# Side-chain swaps in a minibinder against a gamma carbonic anhydrase family protein

Target sequence, possibly one domain of the full protein: MRPTDTSVYLRELALRTLEGDLASLIPAGEMRGGILCGPDAAVEAGVRVVGNVAIGARSRTSTGCVLGPGAVIGEDCVLEANSHVIHSIVLDGCTVAEGERLLGVIRLPSGETI

Starting minibinder, 65 residues: SRKTLKSIKELKEKVEKKSGGSILKYLLLKMMDEAIEEIEEEGTEEISEVQVEAIEILANIILKQ

In silico complex, binder last:
């Protein structure tokens, strides 16, 4: 069983921050196509974005990815082609596999979701 | 409680000194500030288990880096 209350708390905090304090998430961030991007973040053409989304430094998103609403991606992440991150937090150093769907979860660097 | 408040403030100082992880670091600092506010301003004696667990999850990741 997932730790529902803790995951909900973290996702709601991230959502509040995306909606009300977006620039504070990445002070050196730059808005690109609806995404607040950290330094050296790479977003390929064809990534679809819903609502406010943040992607940390050096993270990469590949063609066909769907991000948001409520997506917060950490630093040094790799989102492979056609992956989906919806109402989810991807912590630093994670890989989201090709076609993988993260829906309402928190992705840990171990590869687990909670 | 004063012990809980002291522990959170000590953890906050360690996190503030850690470089990198700006998104996770910001969220963790925000959670700790909310907990401090609950104890100091609202008179709550203990923060919720959910808050403690969330803080521990992010702190373990950030401080292990």
């Amino acid at each position: 069983m997932r730790p529902t209350d803790t995951s909900v708390y973290l996702r709601e905090l991230a959502l509040r921050t995306l909606e009300g304090d977006l620039a504070s998430l990445i002070p050196a961030g730059e808005m690109r196509g609806g995404i607040l991007c950290g330094p050296d973040a790479a977003v390929e053409a064809g990534v679809r974005v819903v609502g406010n989304v943040a992607i940390g430094a050096r993270s990469r998103t590949s063609t066909g990815c769907v991000l948001g609403p409520g997506a917060v991606i950490g630093e040094d992440c790799v989102l492979e082609a056609n992956s989906h991150v919806i109402h989810s937090i991807v912590l630093d150093g994670c890989t989201v596999a090709e076609g993988e769907r993260l829906l309402g979860v928190i992705r840990l660097p171990s590869g687990e979701t909670i | 409680s004063r012990k809980t408040l002291k522990s959170i403030k000590e953890l906050k100082e360690k996190v503030e000194k850690k470089s990198g992880g700006s998104i996770l670091k910001y969220l963790l600092l925000k959670m700790m500030d909310e907990a401090i506010e609950e104890i100091e301003e609202e008179g709550t004696e203990e923060i919720s288990e959910v808050q403690v667990e969330a803080i521990e999850i992010l702190a373990n990741i950030i401080l292990k880096q």

The site combined a largely hydrophobic helical face of the target (Y9, L10, L13, A14) with nearby strands and loops carrying V72, L91 and P109. Charged target residues, including R16, D21, E75 and D92, lay around it. The binder docked mainly through its second and third helices.

Every structure and binding outcome here came from computation, with nothing measured at the bench. Each design was built on and compared with the best one so far, called the template.

## I61V

Binder I61, in helix 3, lay against target L91 and P109. Trimming it to valine was predicted to boost binding greatly, and this design became the template. V61 kept both contacts and added target D92. The shorter branched side chain may have let the helix settle more comfortably against these loops.

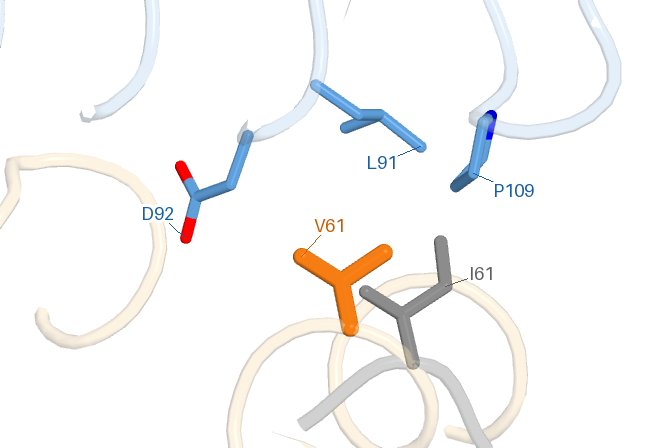
I61V beside target L91, D92 and P109, with the old side chain gray, the new one orange and target residues blue. Here and below, any dashes link polar atoms that lie close in one sampled model; a bond that most other predictions lack is treated as absent in the text.

## E53D

Binder E53, in helix 3, touched target M1 and hydrogen-bonded to T6. With aspartate there, predicted affinity was essentially unchanged, so the template stayed. D53 still touched T6 but lost the hydrogen bond and the M1 contact, suggesting that neither mattered much.

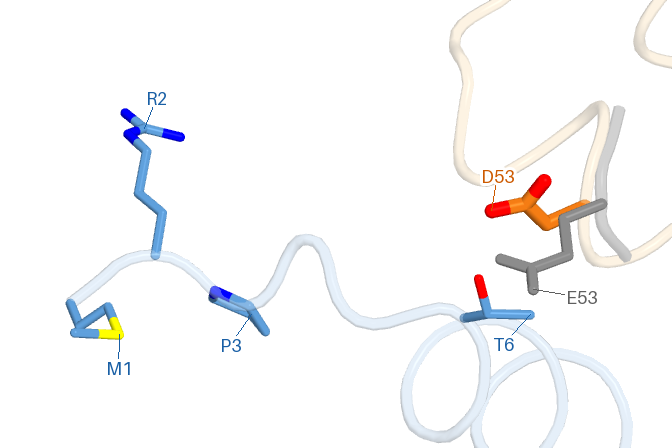
E53D with target M1, R2, P3 and T6.

## M31W

From helix 2, binder M31 nestled against target Y9, L10 and L13. The tryptophan design underperformed badly in silico and was dropped. W31 retained Y9 and L10 but lost L13. A flexible methionine can mold itself to such a surface, whereas the rigid indole probably could not.

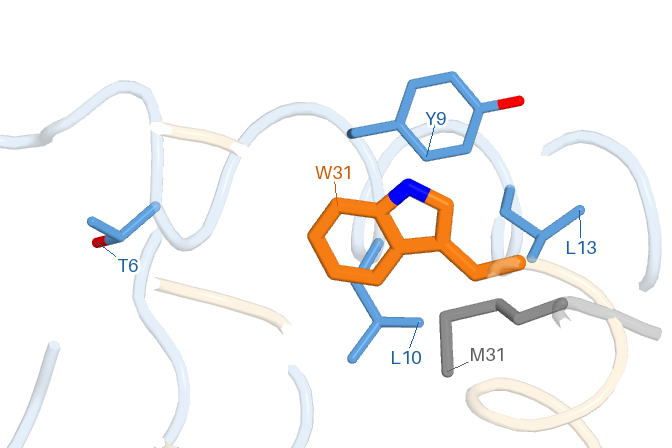
M31W with target T6, Y9, L10 and L13.

## A54L

The methyl group of binder A54, in helix 3, sat against target Y9 and L10. A swap to leucine was predicted to weaken binding severely and was discarded. The binder shifted its pose, leaving L54 against target T6 instead. There was probably no room for a larger side chain where the helices met.

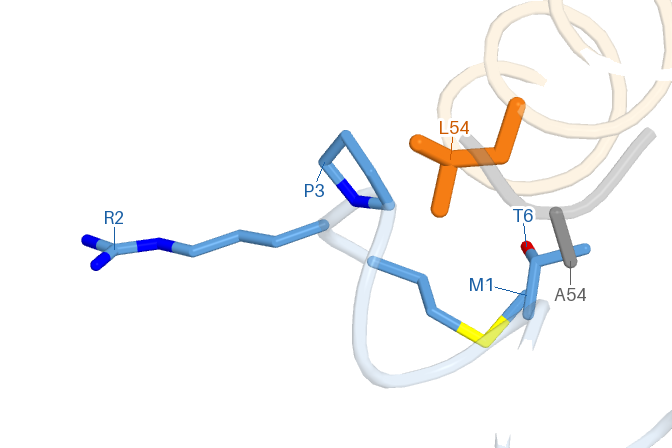
A54L near target M1, R2, P3 and T6, with the old binder superimposed on the new pose.

## V50S

Binder V50, early in helix 3, contacted target D5 and Y9. The serine design scored below the template and was set aside. S50 touched only D5. Although binder Q51 picked up a contact with Y9, it apparently could not replace valine's nonpolar surface against the ring.

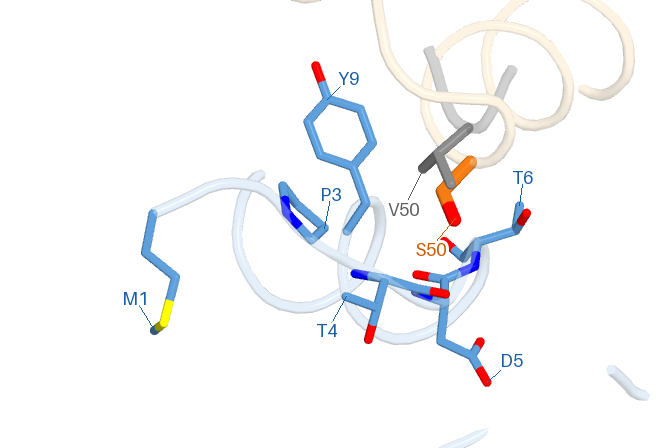
V50S with target M1, P3, T4, D5, T6 and Y9.

## Q65N

The binder's C-terminal Q65 hydrogen-bonded to target D92. Shortening it to asparagine made no real difference in silico, and glutamine stayed. N65 had no lasting target contact, so this bond from a presumably mobile chain end seemed to be worth little.

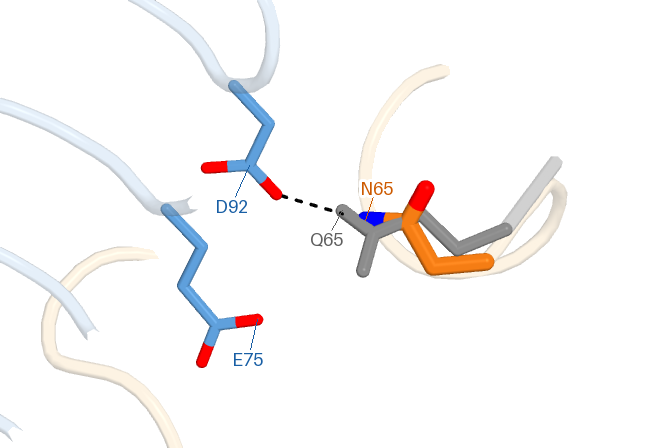
Q65N with target E75 and D92.

## K30R and E53H

Binder K30, in helix 2, leaned on target L13, while E53 touched target M1 and hydrogen-bonded to T6. The double swap scored about level with the template and was not kept. H53 reproduced the glutamate's contacts. R30 retained L13 and hydrogen-bonded to target T17, but also brought its positive charge near target R16. Those effects may have canceled, though neither swap was tested alone.

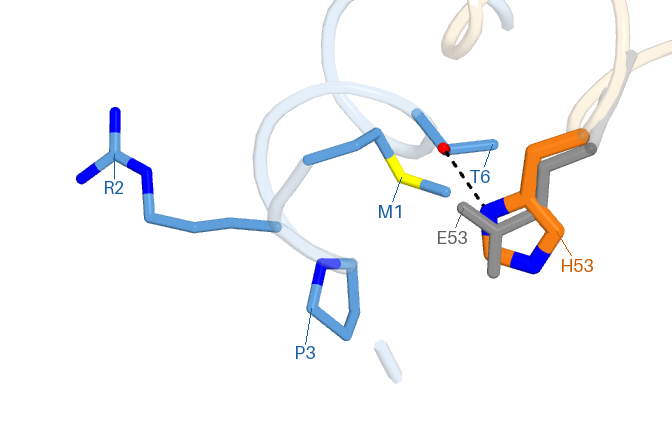
E53H with target M1, R2, P3 and T6.

## V50G

Here binder V50, which rested on target D5 and Y9, became glycine. Predicted affinity decreased sharply, and valine was retained. G50 only grazed target D5 and T6, and binder V61 lost target L91 and D92. Removing the side chain likely gave up the packing on Y9, and glycine may also have loosened the helix.

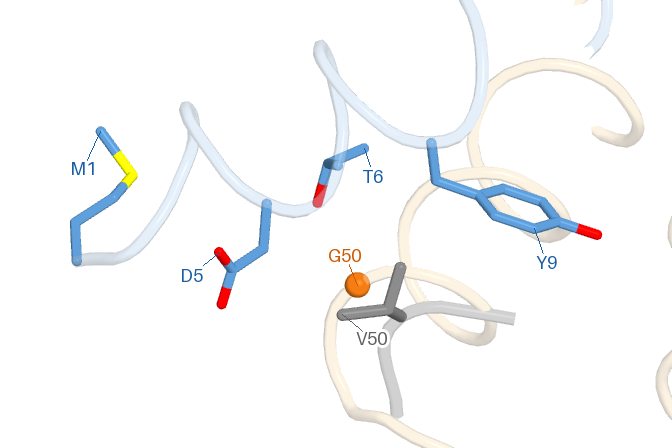
V50G with target M1, D5, T6 and Y9.

## E34G

In this template, binder E34 of helix 2 only brushed target Y9 and R16. The glycine design scored much the same, leaving the template in place. G34 made no steady contact. The salt bridge between E34 and target R16, seen in the starting model, was therefore probably dispensable.

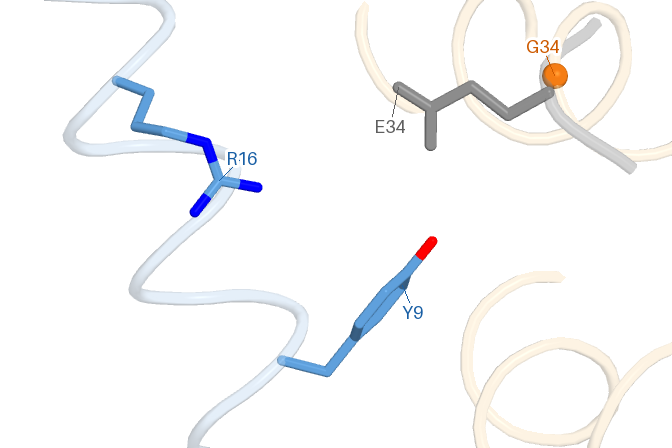
E34G with target Y9 and R16.

## I23W

Binder I23, at the start of helix 2, was tucked among target T17, L18, A54 and V72. Tryptophan was predicted to diminish binding substantially and was not adopted. W23 kept V72, reached target L25, I26, I73 and G74, and hydrogen-bonded to the I73 backbone. New contacts did not mean a better fit: the large ring probably could not sit where isoleucine had.

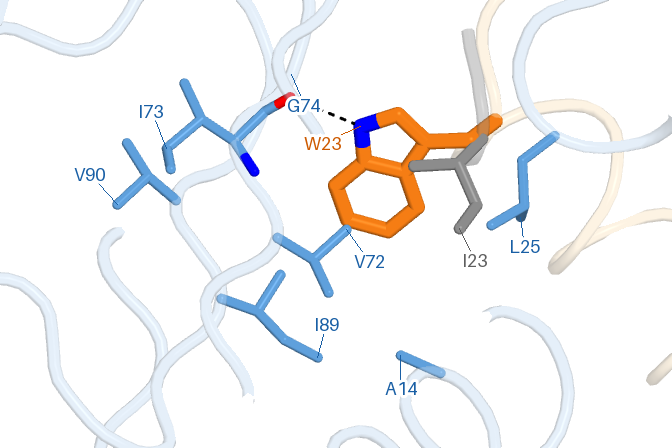
I23W with target A14, L25, V72, I73, G74, I89 and V90.

## L27A and I57V

Binder L27, in helix 2, covered target L13, A14 and T17, while I57, in helix 3, only skimmed target T6, L91, L108 and I114. Shrinking both gave a design that scored far below the template and was abandoned. The complex could not be modelled reliably, so no new contacts could be assigned. Losing leucine's hydrophobic bulk was a plausible cause, but the two swaps were never separated.

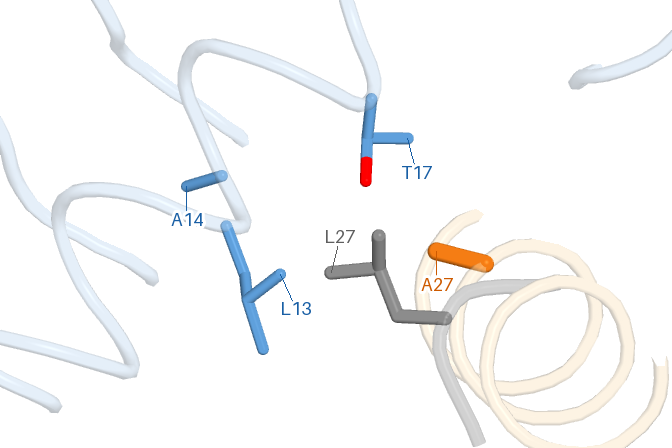
L27A with target L13, A14 and T17.

## L24I and Y26V

In helix 2, binder L24 touched target L91, and binder Y26 lay on target T17 and L25. The design with both swaps outperformed the template in silico and replaced it. I24 contacted L91 and D92, while V26 kept only L25. Nearby, binder S22 gained a hydrogen bond to target D92, and binder I23 gained target I26 and I55. This end of the helix seemed to seat better, though neither swap could be credited alone.

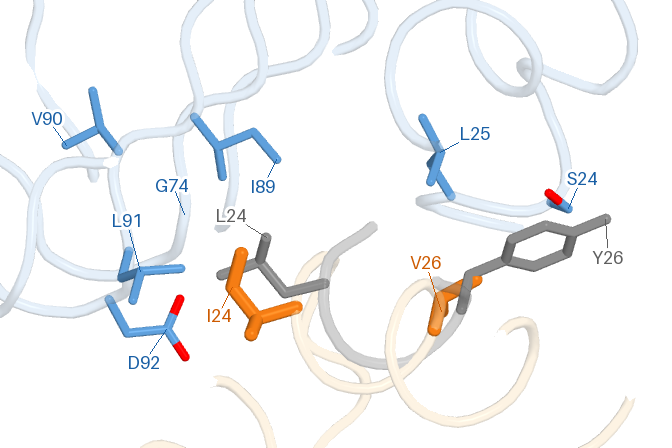
L24I and Y26V with target S24, L25, G74, I89, V90, L91 and D92.

## K30N

Binder K30 now lay along target T17, formed a salt bridge with D21 and hydrogen-bonded to S24. With asparagine, predicted affinity decreased steeply, so lysine stayed. N30 made only glancing contact with T17. It likely lacked both the reach and the charge to engage that polar patch.

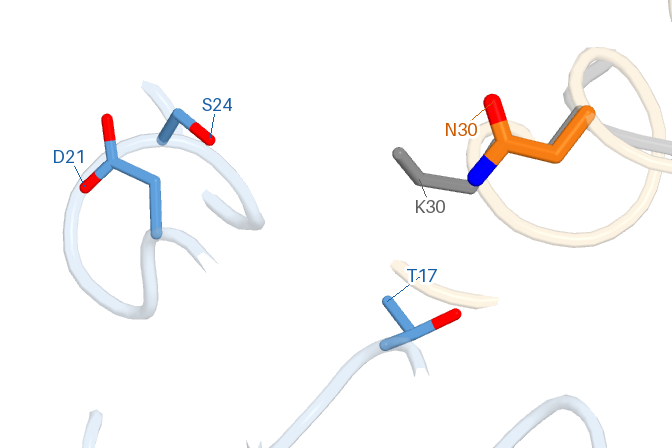
K30N with target T17, D21 and S24.

## S48T

Binder S48, in the loop before helix 3, had no stable contact with the target. Threonine was predicted to strengthen binding, and this design became the template. T48 made no stable contact either, so the interface contacts did not explain the gain.

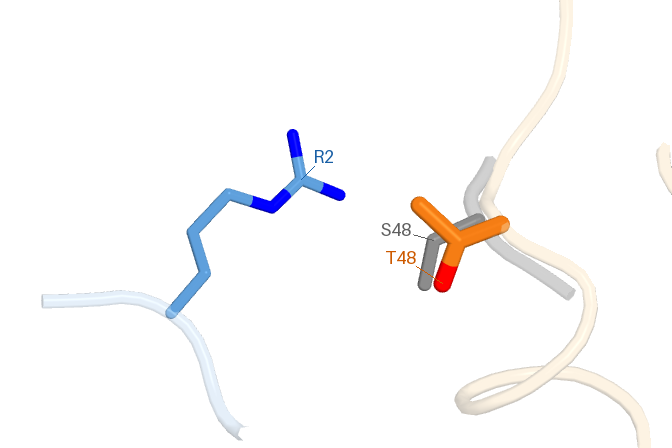
S48T with target R2.

## E49P

Binder E49, at the start of helix 3, was also free of steady target contacts. The proline design underperformed in silico and was not carried forward. P49 did not engage the target either. Any cost was presumably indirect, perhaps from proline constraining the backbone.

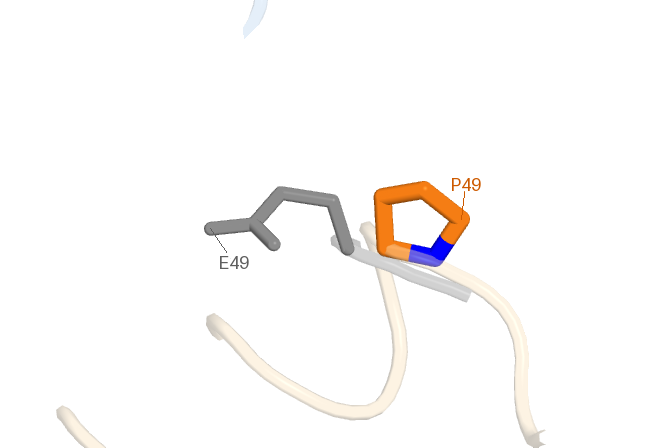
E49P, with no target residue close enough to be drawn.

## K30N on the T48 template

Binder K30 still held target T17, D21 and S24 when it was swapped for asparagine in this background. The design scored far below the template, which was kept. N30 had no persistent target contact, and binder I23 lost target I26, I55 and G56. The repeat supported the idea that a long, positive side chain helped hold helix 2 in place.

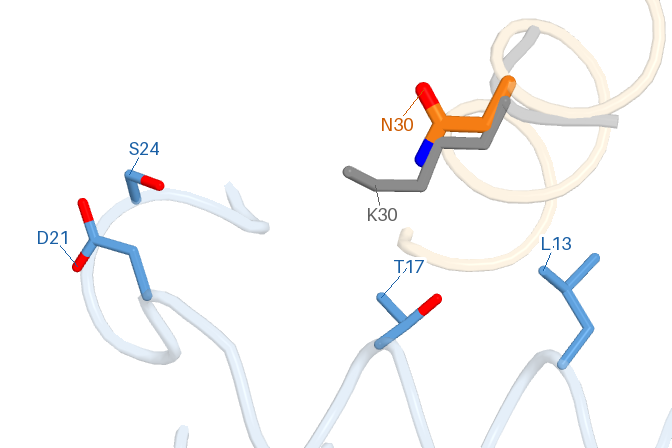
K30N with target L13, T17, D21 and S24.

## V50T

Binder V50, still against target D5 and Y9, was swapped for threonine. Predicted affinity hardly moved, and valine remained. T50 preserved both contacts. Threonine shares valine's branched shape, which serine and glycine lack, so shape seemed to matter more here than being strictly nonpolar.

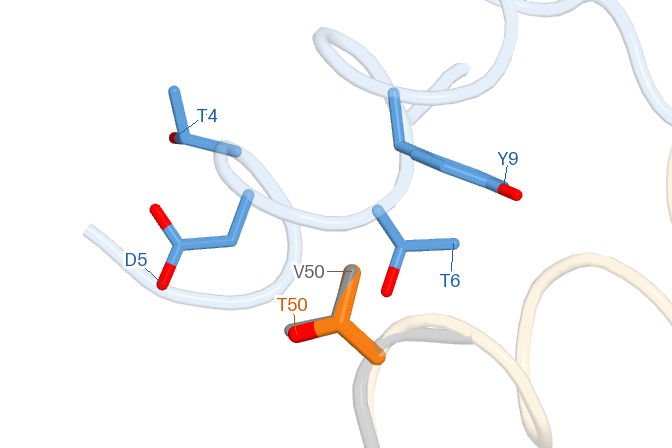
V50T with target T4, D5, T6 and Y9.

## I23V and M31G

Binder I23 sat among target L25, I26, A54, I55, G56 and V72, and binder M31 covered target Y9, L10 and L13. Together, the swaps were predicted to weaken binding greatly, and both were dropped. V23 lost target A54, I55 and G56 while picking up G74, and G31 scarcely reached Y9 and L13. Packing thinned at both positions, and glycine may have destabilized the helix, so the loss could not be pinned on either swap.

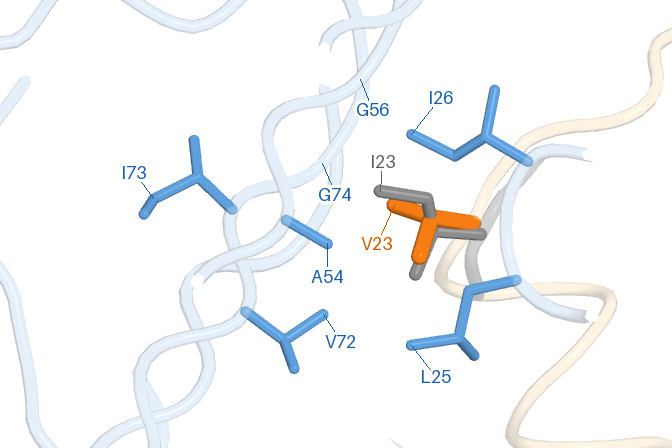
I23V with target L25, I26, A54, G56, V72, I73 and G74.

## L28F and K30N

Binder L28, in helix 2, had no regular target contact, while K30 engaged target T17, D21 and S24. The double swap scored below the template and was not kept. F28 reached target I89, L91 and I106, while N30 only grazed target S24 and L25. The drop was smaller than for K30N alone, suggesting that the new aromatic packing partly offset the lost lysine. L28F was not tried by itself.

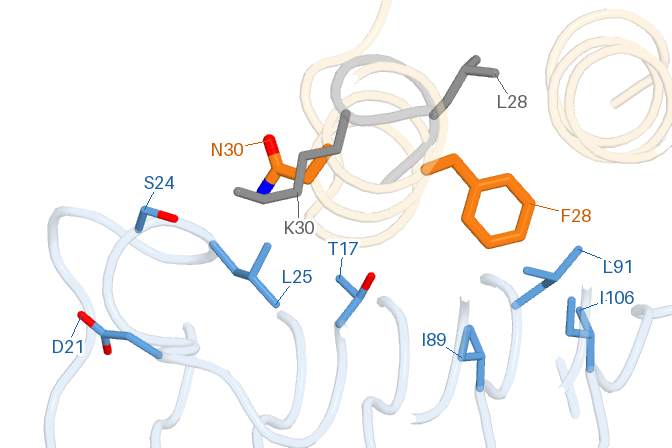
L28F and K30N with target T17, D21, S24, L25, I89, L91 and I106.

## The overall best design

The best design came from the S48T step and carried L24I, Y26V, S48T and I61V. It scored far above the starting minibinder, and its interface was modelled with confidence.

Final sequence: SRKTLKSIKELKEKVEKKSGGSIIKVLLLKMMDEAIEEIEEEGTEEITEVQVEAIEILANVILKQ

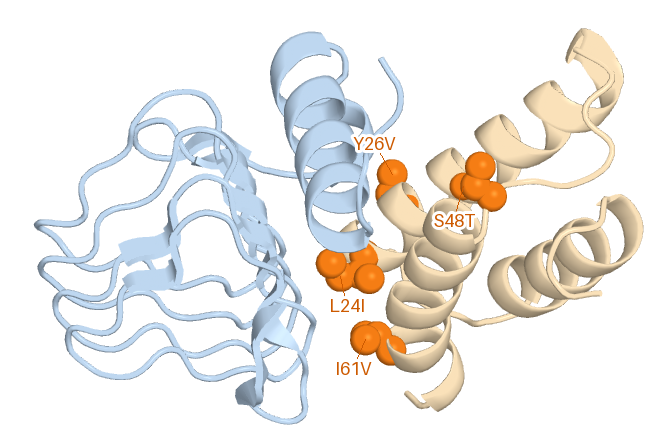
The final complex, with the target pale blue, the binder pale orange and side chains that differ from the start as orange spheres.

## What this target wants from a binder

The predictions favored a closely fitted, mostly aliphatic face. On binder helix 2, that meant isoleucine at 23 against the target strands, flexible methionine at 31 against target Y9, L10 and L13, and probably leucine at 27 between them. Lysine at 30 supplied the reach and positive charge for target D21 and S24. I24 and V26 were favored as a pair.

On binder helix 3, the models preferred a branched valine or threonine at 50 and a small alanine at 54, both against target Y9, and valine at 61 beside target L91 and P109. Binder L58 also touched target L10 and L91 but was never varied. Threonine at binder position 48 helped for unclear reasons, while the polar contacts of binder positions 34, 53 and 65 appeared to matter little.

The predictions argued against tryptophan at binder positions 23 or 31, leucine at 54, serine or glycine at 50, asparagine at 30 and proline at 49. Shrinking 27 with 57, or 23 with 31, was also strongly disfavored.